The target is an ArsC family reductase from Gammaproteobacteria.

Target sequence: MILYGIKNCDTVKKARKWLEQNEHAFEFHDFRQDGLTEQQVENWAKLIGWETLFNKRSTSYRALADDVKASLNEASAIKLMTEQPTLIKRPVLERDNQIINGFKADSYQAWLNQ

Starting nanobody, numbered sequentially along the chain: QVQLQESGGGLVQPGGSLRLSCAASGRIDKNPRMSWFRQAPGKEREFVAVALYSGGDTFYADSVQGRFTVSRDDAKNTVYLQMNSLKPEDTAVYYCAIGEKVGPYYLYRYWGQGTQVTVSS

Folding the sequences together gives this model.
């Protein structure tokens, strides 16, 4: 099981703490230290949809030009998220070629107990 | 309730081929996610391959990429795994699984009983 994100992100810290307190083994992958490829972002977008993956609440999103925001689609969102990982709604939790993103304790409990 | 039945396992020599089938019956979502997993003795279950939908994207574990091909026949509610260039490390019980959508995410709620694949000289 792999938890992806940015080490100092609050939601990532909450997810790590929850997984540890509930005795789930995981590997942490930091986008800035360990990298991120366009193929990986494309795979995630195919698994859950790019709109679910994309973080419209980030400062990186607010910094985008208005014409870029207006013309967002799957292809452009994948490229933007690859270039700016803060555009990904974090963390991403991956197990058995399935993912969830964001952190909610109830969602983690339901997903890990399937 | 969905029921899954695997078939096509057996004993094969290294370099050989097998084709696994998994027929699904019962109530199935319009666009289910159909997957293969395997478990070798003393190891955790691992992902092998997935077909996201009919005619759509497929993903493979690195260890089987280029050797295995997943496909599906939605008219028969059946998923297949063509296994070529088999190696002793492919020896495992192979399970099919159906992923059903819950919100934007998929859960593997339905599993077959498994079919044994043994690759031995």
């Amino acid at each position: 099981m792999i938890l992806y994100g940015i080490k100092n992100c609050d939601t990532v810290k909450k997810a790590r703490k929850w997984l540890e307190q509930n005795e789930h083994a995981f590997e942490f992958h930091d986008f800035r230290q360990d990298g991120l490829t366009e193929q990986q972002v494309e795979n995630w977008a195919k698994l859950i949809g790019w709109e679910t993956l994309f973080n419209k609440r980030s400062t990186s999103y607010r910094a985008l030009a208005d014409d870029v925001k207006a013309s967002l689609n799957e292809a452009s969102a994948i490229k933007l998220m690859t270039e700016q990982p803060t555009l990904i709604k974090r963390p991403v939790l991956e197990r058995d070629n399935q993912i969830i993103n964001g952190f909610k304790a109830d969602s983690y409990q339901a997903w890990l107990n399937q | 309730q969905v029921q899954l039945q695997e078939s096509g396992g057996g004993l094969v020599q290294p370099g050989g081929s097998l084709r696994l089938s998994c027929a699904a019956s019962g109530r199935i979502d319009k666009n289910p996610r159909m997957s293969w997993f395997r478990q070798a003795p003393g190891k955790e279950r691992e992902f092998v391959a997935v077909a996201l939908y009919s005619g759509g994207d497929t993903f493979y574990a690195d260890s089987v990429q280029g050797r295995f091909t997943v496909s599906r026949d939605d008219a028969k509610n059946t998923v297949y795994l063509q296994m070529n260039s088999l190696k002793p490390e492919d020896t495992a019980v192979y399970y099919c699984a159906i992923g059903e959508k819950v919100g934007p995410y998929y859960l593997y709620r339905y599993w077959g009983q498994g079919t044994q694949v043994t690759v031995s000289s």

Every structure and binding outcome described here is a computational prediction, not a measurement.

The first design makes two swaps in the nanobody, F59P and Y106N. F59, in CDR2, rests against the target's N43, K46 and L47, while Y106, in CDR3, only grazes target L47, Q98, W111 and Q114. The design ranks worse than the starting sequence, which remains the baseline, the best design so far. No reliable pose emerges, so new contacts cannot be read. Proline removes a broad packing surface and constrains the backbone, a plausible cost, though Y106N may contribute.

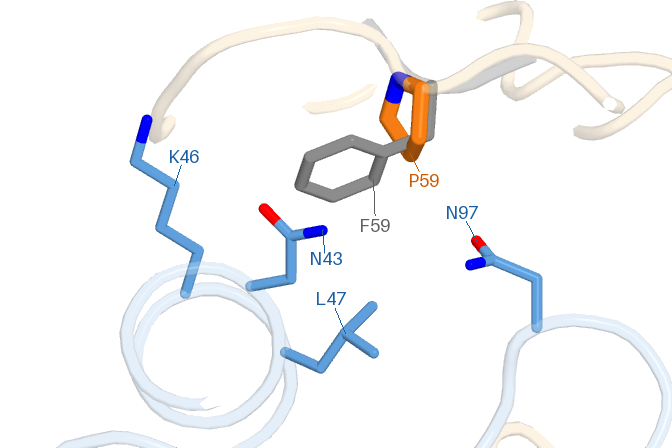
F59P laid onto the baseline pose near target N43, K46, L47 and N97, with the old side chain gray, the new one orange and target residues blue. These views use one predicted model apiece and draw its polar contacts as dashes; the text follows the consensus of the predictions, so the two can differ.

Next come D57E and Y105M. The binder's D57, in CDR2, forms a salt bridge with target K46. Its Y105, in CDR3, lies against target I48 and I100 and hydrogen-bonds to target N101, including its backbone. Predicted binding is weaker, and the binder's placement is uncertain. Glutamate keeps the charge with a longer reach, whereas methionine gives up both ring and hydroxyl, making it the likelier culprit.

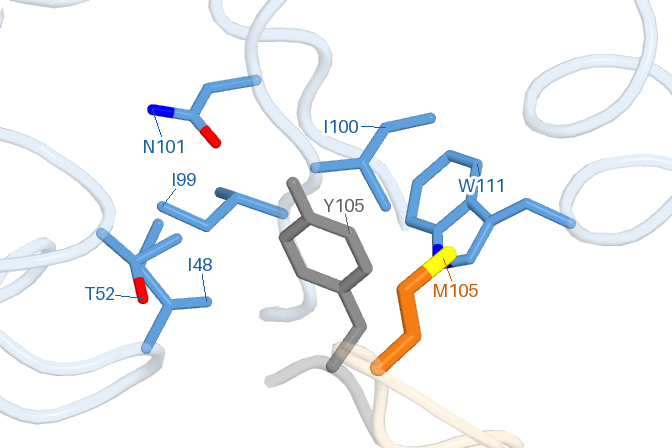
Y105M laid onto the baseline pose near target I48, I100, N101 and W111.

L52R is paired with Y108I. In CDR2, L52 just brushes target K46 and L47; in CDR3, Y108 leans on target Q98 and makes a backbone hydrogen bond to target Q114. This design ranks worse, with no dependable model of the complex. Arginine may be repelled by the target's lysine, and isoleucine may cover Q98 less well than a flat ring.

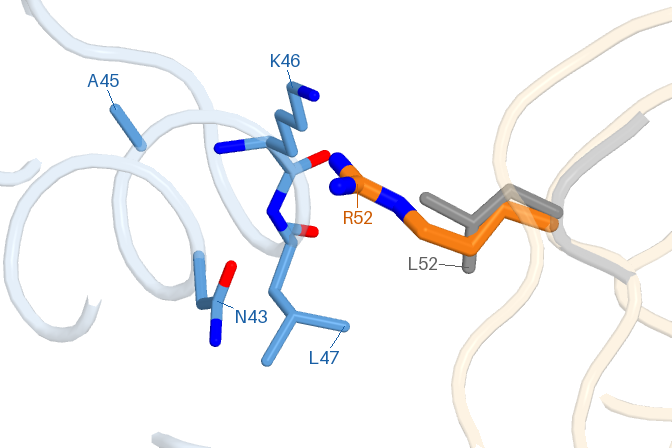
L52R laid onto the baseline pose near target N43, K46 and L47.

Another design combines F59H and Y108Q, replacing the binder's ring against target N43, K46 and L47 and its ring against target Q98. It is predicted to bind worse, and its pose is unresolved. Both replacements are smaller and more polar, so lost nonpolar packing is a reasonable guess.

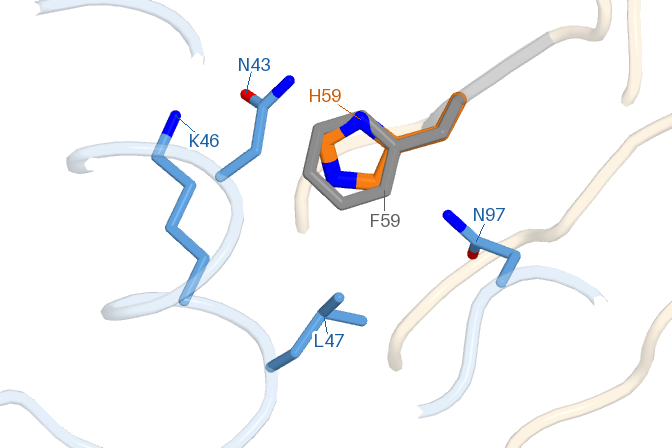
F59H laid onto the baseline pose near target N43, K46, L47 and N97.

L52E and Y105I change the binder's light contact with target K46 and L47 and its tyrosine contact with target I48, I100 and N101. The result ranks below the baseline and yields no trustworthy pose. Glutamate could in principle pair with K46, but it may sit poorly beside nonpolar L47. Isoleucine, like methionine, cannot reproduce the tyrosine's shape or hydroxyl.

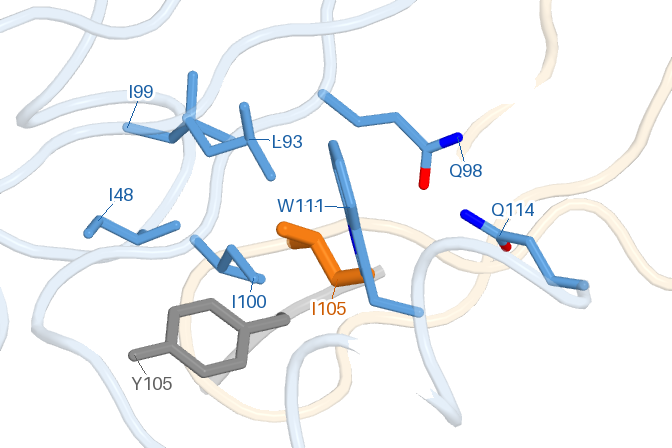
Y105I laid onto the baseline pose near target I48, Q98, I100 and W111.

R33K comes with F59L. R33, in CDR1, hydrogen-bonds to the backbone of target L47, whose neighborhood the binder's F59 also covers. The prediction is for weaker binding, again without a settled pose. Both swaps look conservative, but lysine has less reach and fewer hydrogen-bond donors than arginine, and leucine lacks a flat aromatic face. Either difference could matter.

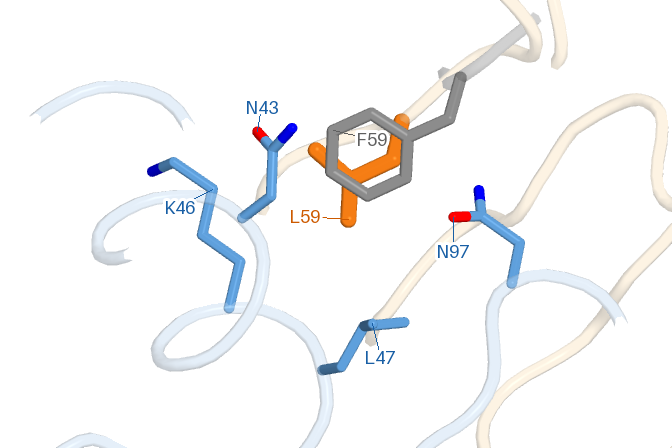
F59L near target N43, K46, L47 and N97.

K101R and P104N both fall in CDR3. The binder's K101 has no persistent contact with the target, and its P104 sits against target T52. This design ranks far better and becomes the baseline, carrying both swaps forward.

The new R101 lies against target I48 and hydrogen-bonds to that residue's backbone and to target T52. The new N104 hydrogen-bonds to target N101, including its backbone. Elsewhere, binder Y105 trades target I48 for S107 and W111, and binder Y60 gains a backbone hydrogen bond to target N97. The framework residues F37 and R45 let go of target D96. Added hydrogen bonds probably anchor the loop better, although the gain cannot be divided between the swaps.

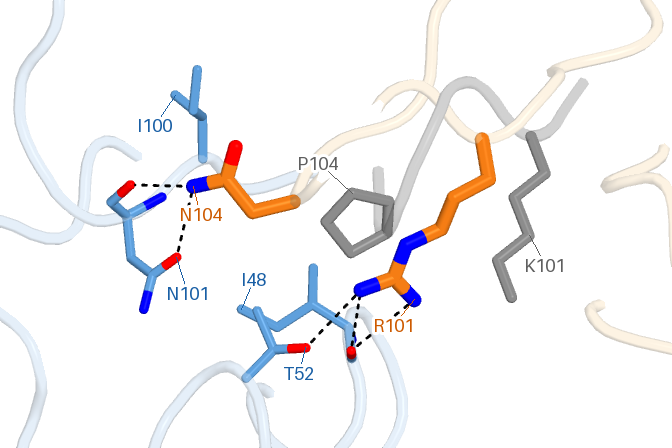
P104N and K101R near target I48, T52, I100 and N101.

On this baseline, Y106S and L107Y alter neighboring CDR3 residues. Y106 makes a backbone hydrogen bond to target Q114, and L107 nestles against target A110, W111 and Q114. The design is predicted to bind far worse and cannot be placed with confidence. Serine retains the backbone atoms needed for the bond, so the cause may be lost support for the loop's shape, or crowding by the larger ring at 107.

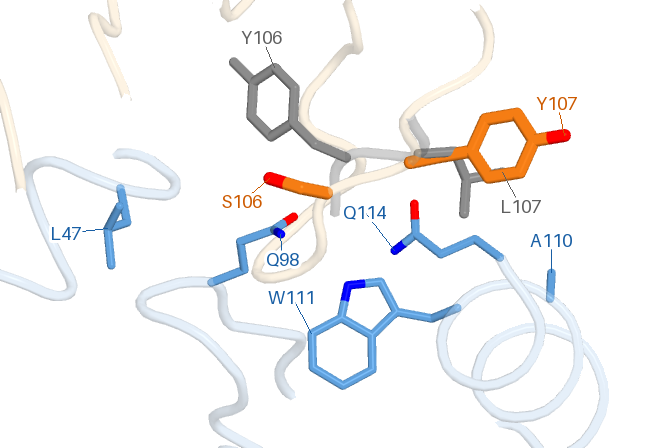
Y106S and L107Y laid onto the baseline pose near target L47, Q98, A110, W111 and Q114.

R101E and L107F replace the binder's arginine at target I48 and T52 and its leucine at target A110, W111 and Q114. The ranking is far worse, with no reliable pose. Glutamate cannot donate hydrogen bonds to a backbone carbonyl as arginine can. A ring at 107 may again be too bulky, though neither aromatic swap there is tested alone.

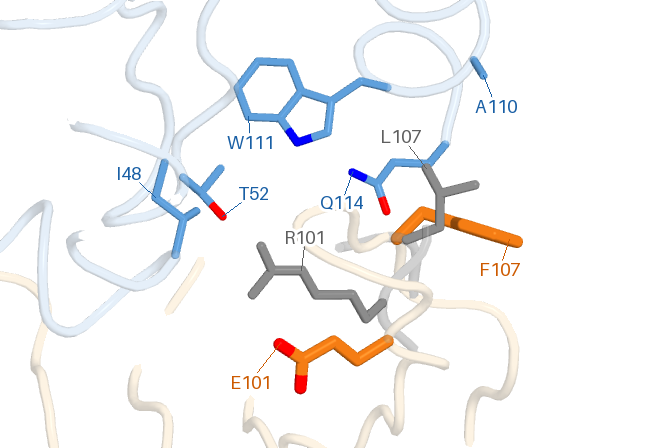
L107F and R101E laid onto the baseline pose near target I48, T52, A110, W111 and Q114.

The next pair is L52Y and Y106E. Binder L52 now sits firmly against target K46 and L47, and binder Y106 holds its backbone bond to target Q114. Much weaker binding is predicted, and the arrangement of the complex is uncertain. Glutamate would put a charge near the nonpolar target L47, while tyrosine's hydroxyl at 52 may lack room or a partner.

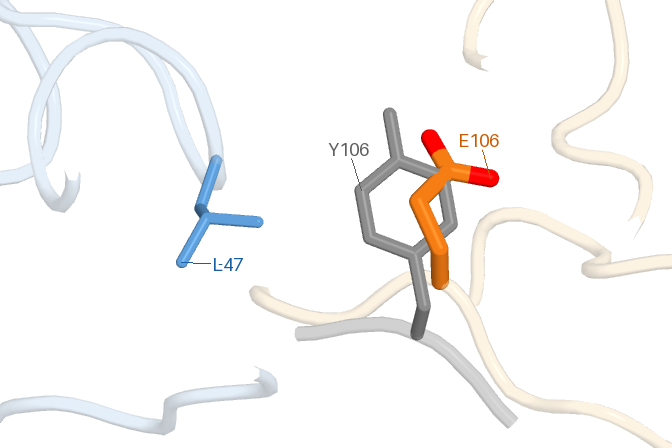
Y106E laid onto the baseline pose near target L47.

L52F is combined with G103E. The binder's leucine contacts target K46 and L47, while its G103, in CDR3, makes no lasting contact. The design is predicted to bind far more tightly, and both swaps enter the baseline.

F52 covers the same target residues as the leucine, and E103 forms a salt bridge with target K104. Framework F47 adds a backbone hydrogen bond to target D96. Some contacts fade: binder Y60 with target N97, binder L107 with target W111, and part of binder N104's bonding to target N101, though the bond to its backbone stays. The new charge pair and a broader nonpolar face could each help. Phenylalanine's fit suggests that ring size alone does not explain the L52Y result.

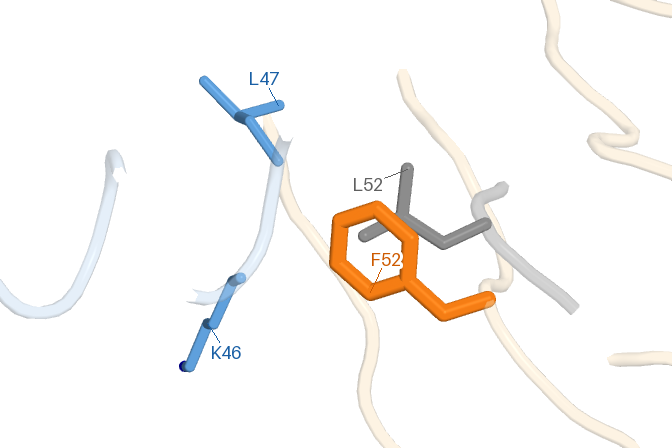
L52F near target K46 and L47.

R33K now appears with Y106L. In the baseline, binder R33 bonds to the backbone of target L47, and the backbone of binder Y106 bonds to target Q114. This design ranks far worse.

L106 keeps the backbone bond and gains contact with target L47, but K33 holds nothing steadily. Binder R101 loses its hydrogen bonds to target I48 and T52, and binder E103 exchanges its salt bridge for a backbone bond to T52. Binder N104 settles against target I100. CDR3 seems to shift, gaining contacts that do not repay those lost, and either swap could be the trigger.

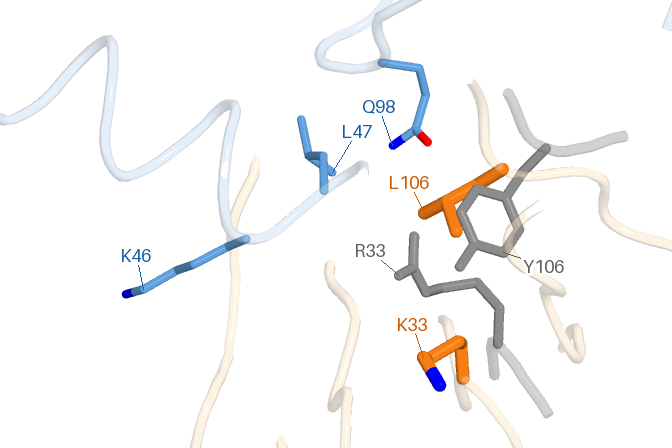
Y106L and R33K near target K46, L47 and Q98.

Y105F and Y106S change adjacent binder tyrosines, the first lying against target I100, S107 and W111, the second bonded through its backbone to target Q114. Predicted binding falls sharply, and no convincing pose remains. Y105F removes only a hydroxyl, whereas Y106S removes a whole ring and has already appeared in a poorly ranked design. That casts suspicion on the serine without clearing the phenylalanine.

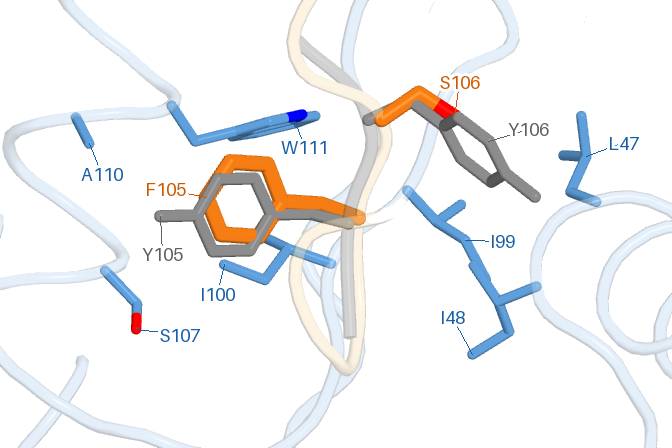
Y105F and Y106S near target L47, I48, I100, S107 and W111.

K30S, in CDR1, and V102R, in CDR3, replace binder residues with no sustained target contact. The design ranks about the same, so neither swap is kept. The new side chains also find no partner, although binder Y106 picks up contact with target I48. Positions that stay clear of the target probably have more freedom in size and charge.

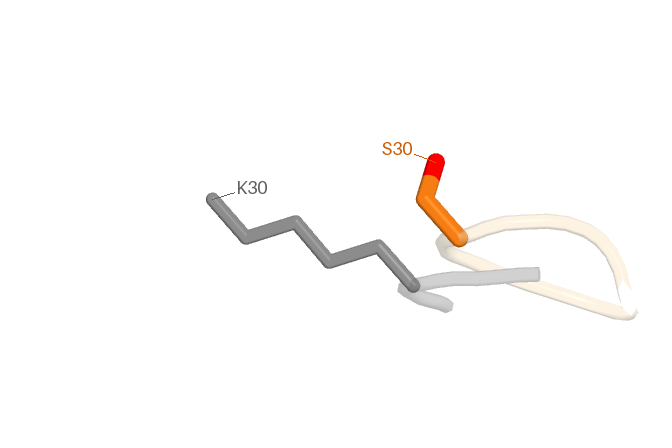
K30S, with no target residue close enough to be drawn.

K30S is then paired with N104G. Binder K30 has no regular partner, while binder N104 hydrogen-bonds to the backbone of target N101. The design is predicted to bind much more weakly. S30 stays out of contact, and G104 only skims target I48 and T52. Binder D57 loses its salt bridge with target K46, while binder L107 regains target W111. Since K30S seems harmless alongside V102R, glycine is the likely cause, removing a hydrogen bond and perhaps loosening the loop.

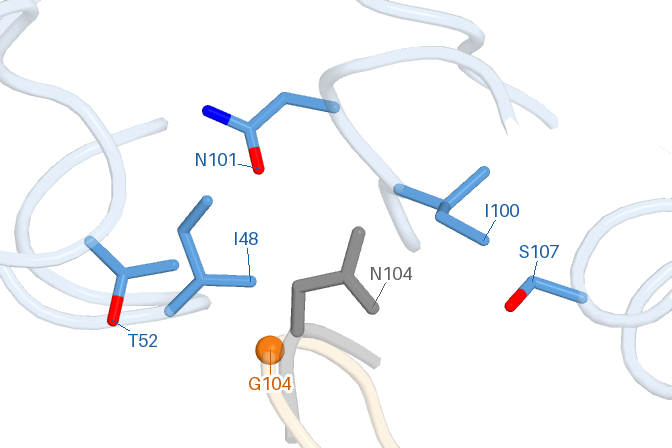
N104G near target I48, T52, I100, N101 and S107.

N104G and Y105F together alter the binder's link to the backbone of target N101 and its ring against target I100, S107 and W111. The design ranks far below the baseline, with its pose in doubt. The glycine could account for this, so the value of the tyrosine's hydroxyl remains unsettled.

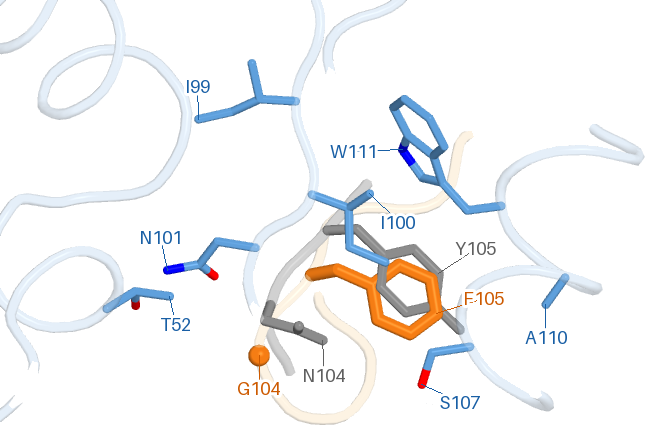
Y105F and N104G near target T52, I100, N101, S107 and W111.

F59Y accompanies Y105V. Binder F59 now lies against target N43, L47 and N97, and binder Y105 spans target I100, S107 and W111. Far worse binding is predicted, and the model offers no secure placement. Valine is probably too short to cover that surface, although the added hydroxyl at 59 may also interfere.

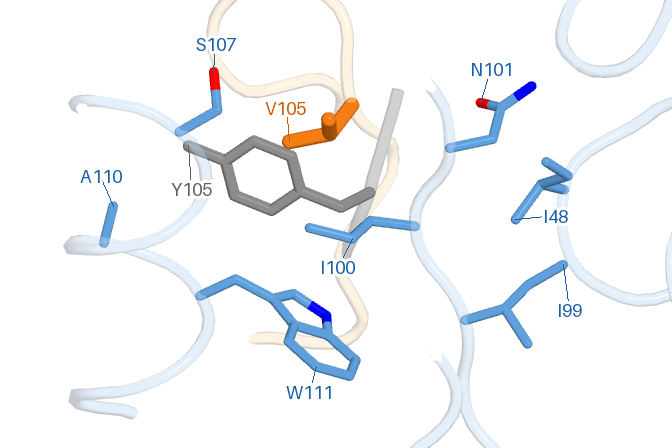
Y105V near target I48, I100, N101, S107 and W111.

R101P and Y108L replace the binder's arginine, hydrogen-bonded to target T52 and the backbone of I48, and its tyrosine, which rests on target Q98 and bonds through its backbone to Q114. This design ranks far worse and has no dependable pose. Proline cannot supply arginine's hydrogen bonds and may bend CDR3, while leucine gives up the flat ring against Q98.

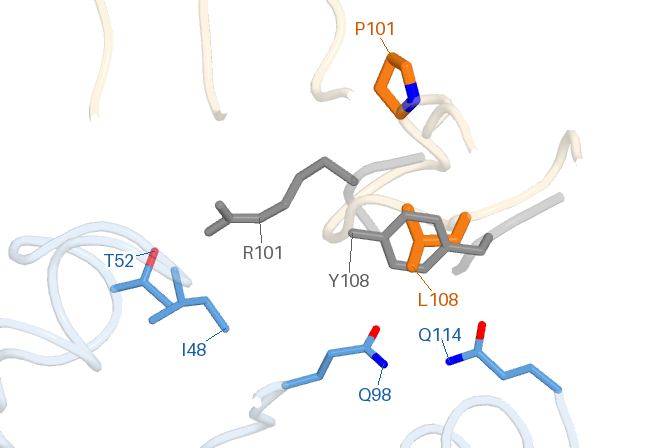
Y108L and R101P laid onto the baseline pose near target I48, T52, Q98 and Q114.

The best design overall carries L52F, K101R, G103E and P104N. It ranks far better than the start, and its interface is predicted with confidence.

Its sequence: QVQLQESGGGLVQPGGSLRLSCAASGRIDKNPRMSWFRQAPGKEREFVAVAFYSGGDTFYADSVQGRFTVSRDDAKNTVYLQMNSLKPEDTAVYYCAIGERVENYYLYRYWGQGTQVTVSS

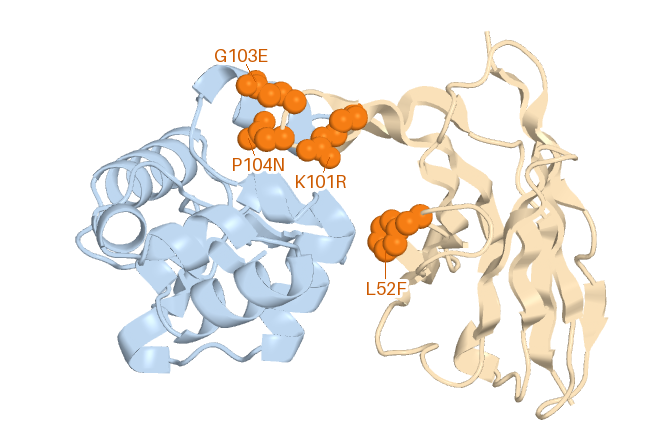
The whole final complex, with the target pale blue, the binder pale orange and the side chains that differ from the start as orange spheres.

The predictions favor a binder whose CDR3 combines hydrogen bonding, a complementary charge and aromatic packing. Arginine at 101 reaches target T52 and the backbone of I48, glutamate at 103 pairs with target K104, and asparagine at 104 bonds to the backbone of target N101. Tyrosine at 105 covers target I100, S107 and W111. The binder's Y106, L107 and Y108 gather around target Q114, with Y108 also resting on Q98.

Around the target's helical N43, K46 and L47, the predictions favor phenylalanines at binder positions 52 and 59, aspartate at 57 for the lysine, and arginine at 33 for the backbone of L47. Framework F47 adds contact with target D96 and N97. Binder positions 30 and 102 appear tolerant.

Poorly ranked designs suggest avoiding charge at 52, glutamate or proline at 101, glycine at 104, large rings at 107, and loss of the rings at 59, 105, 106 and 108. Even R33K, F59Y and Y105F appear only in designs that rank worse. Because every swap comes with a partner, these preferences are inferences from pairs, and they remain predictions until binding is measured.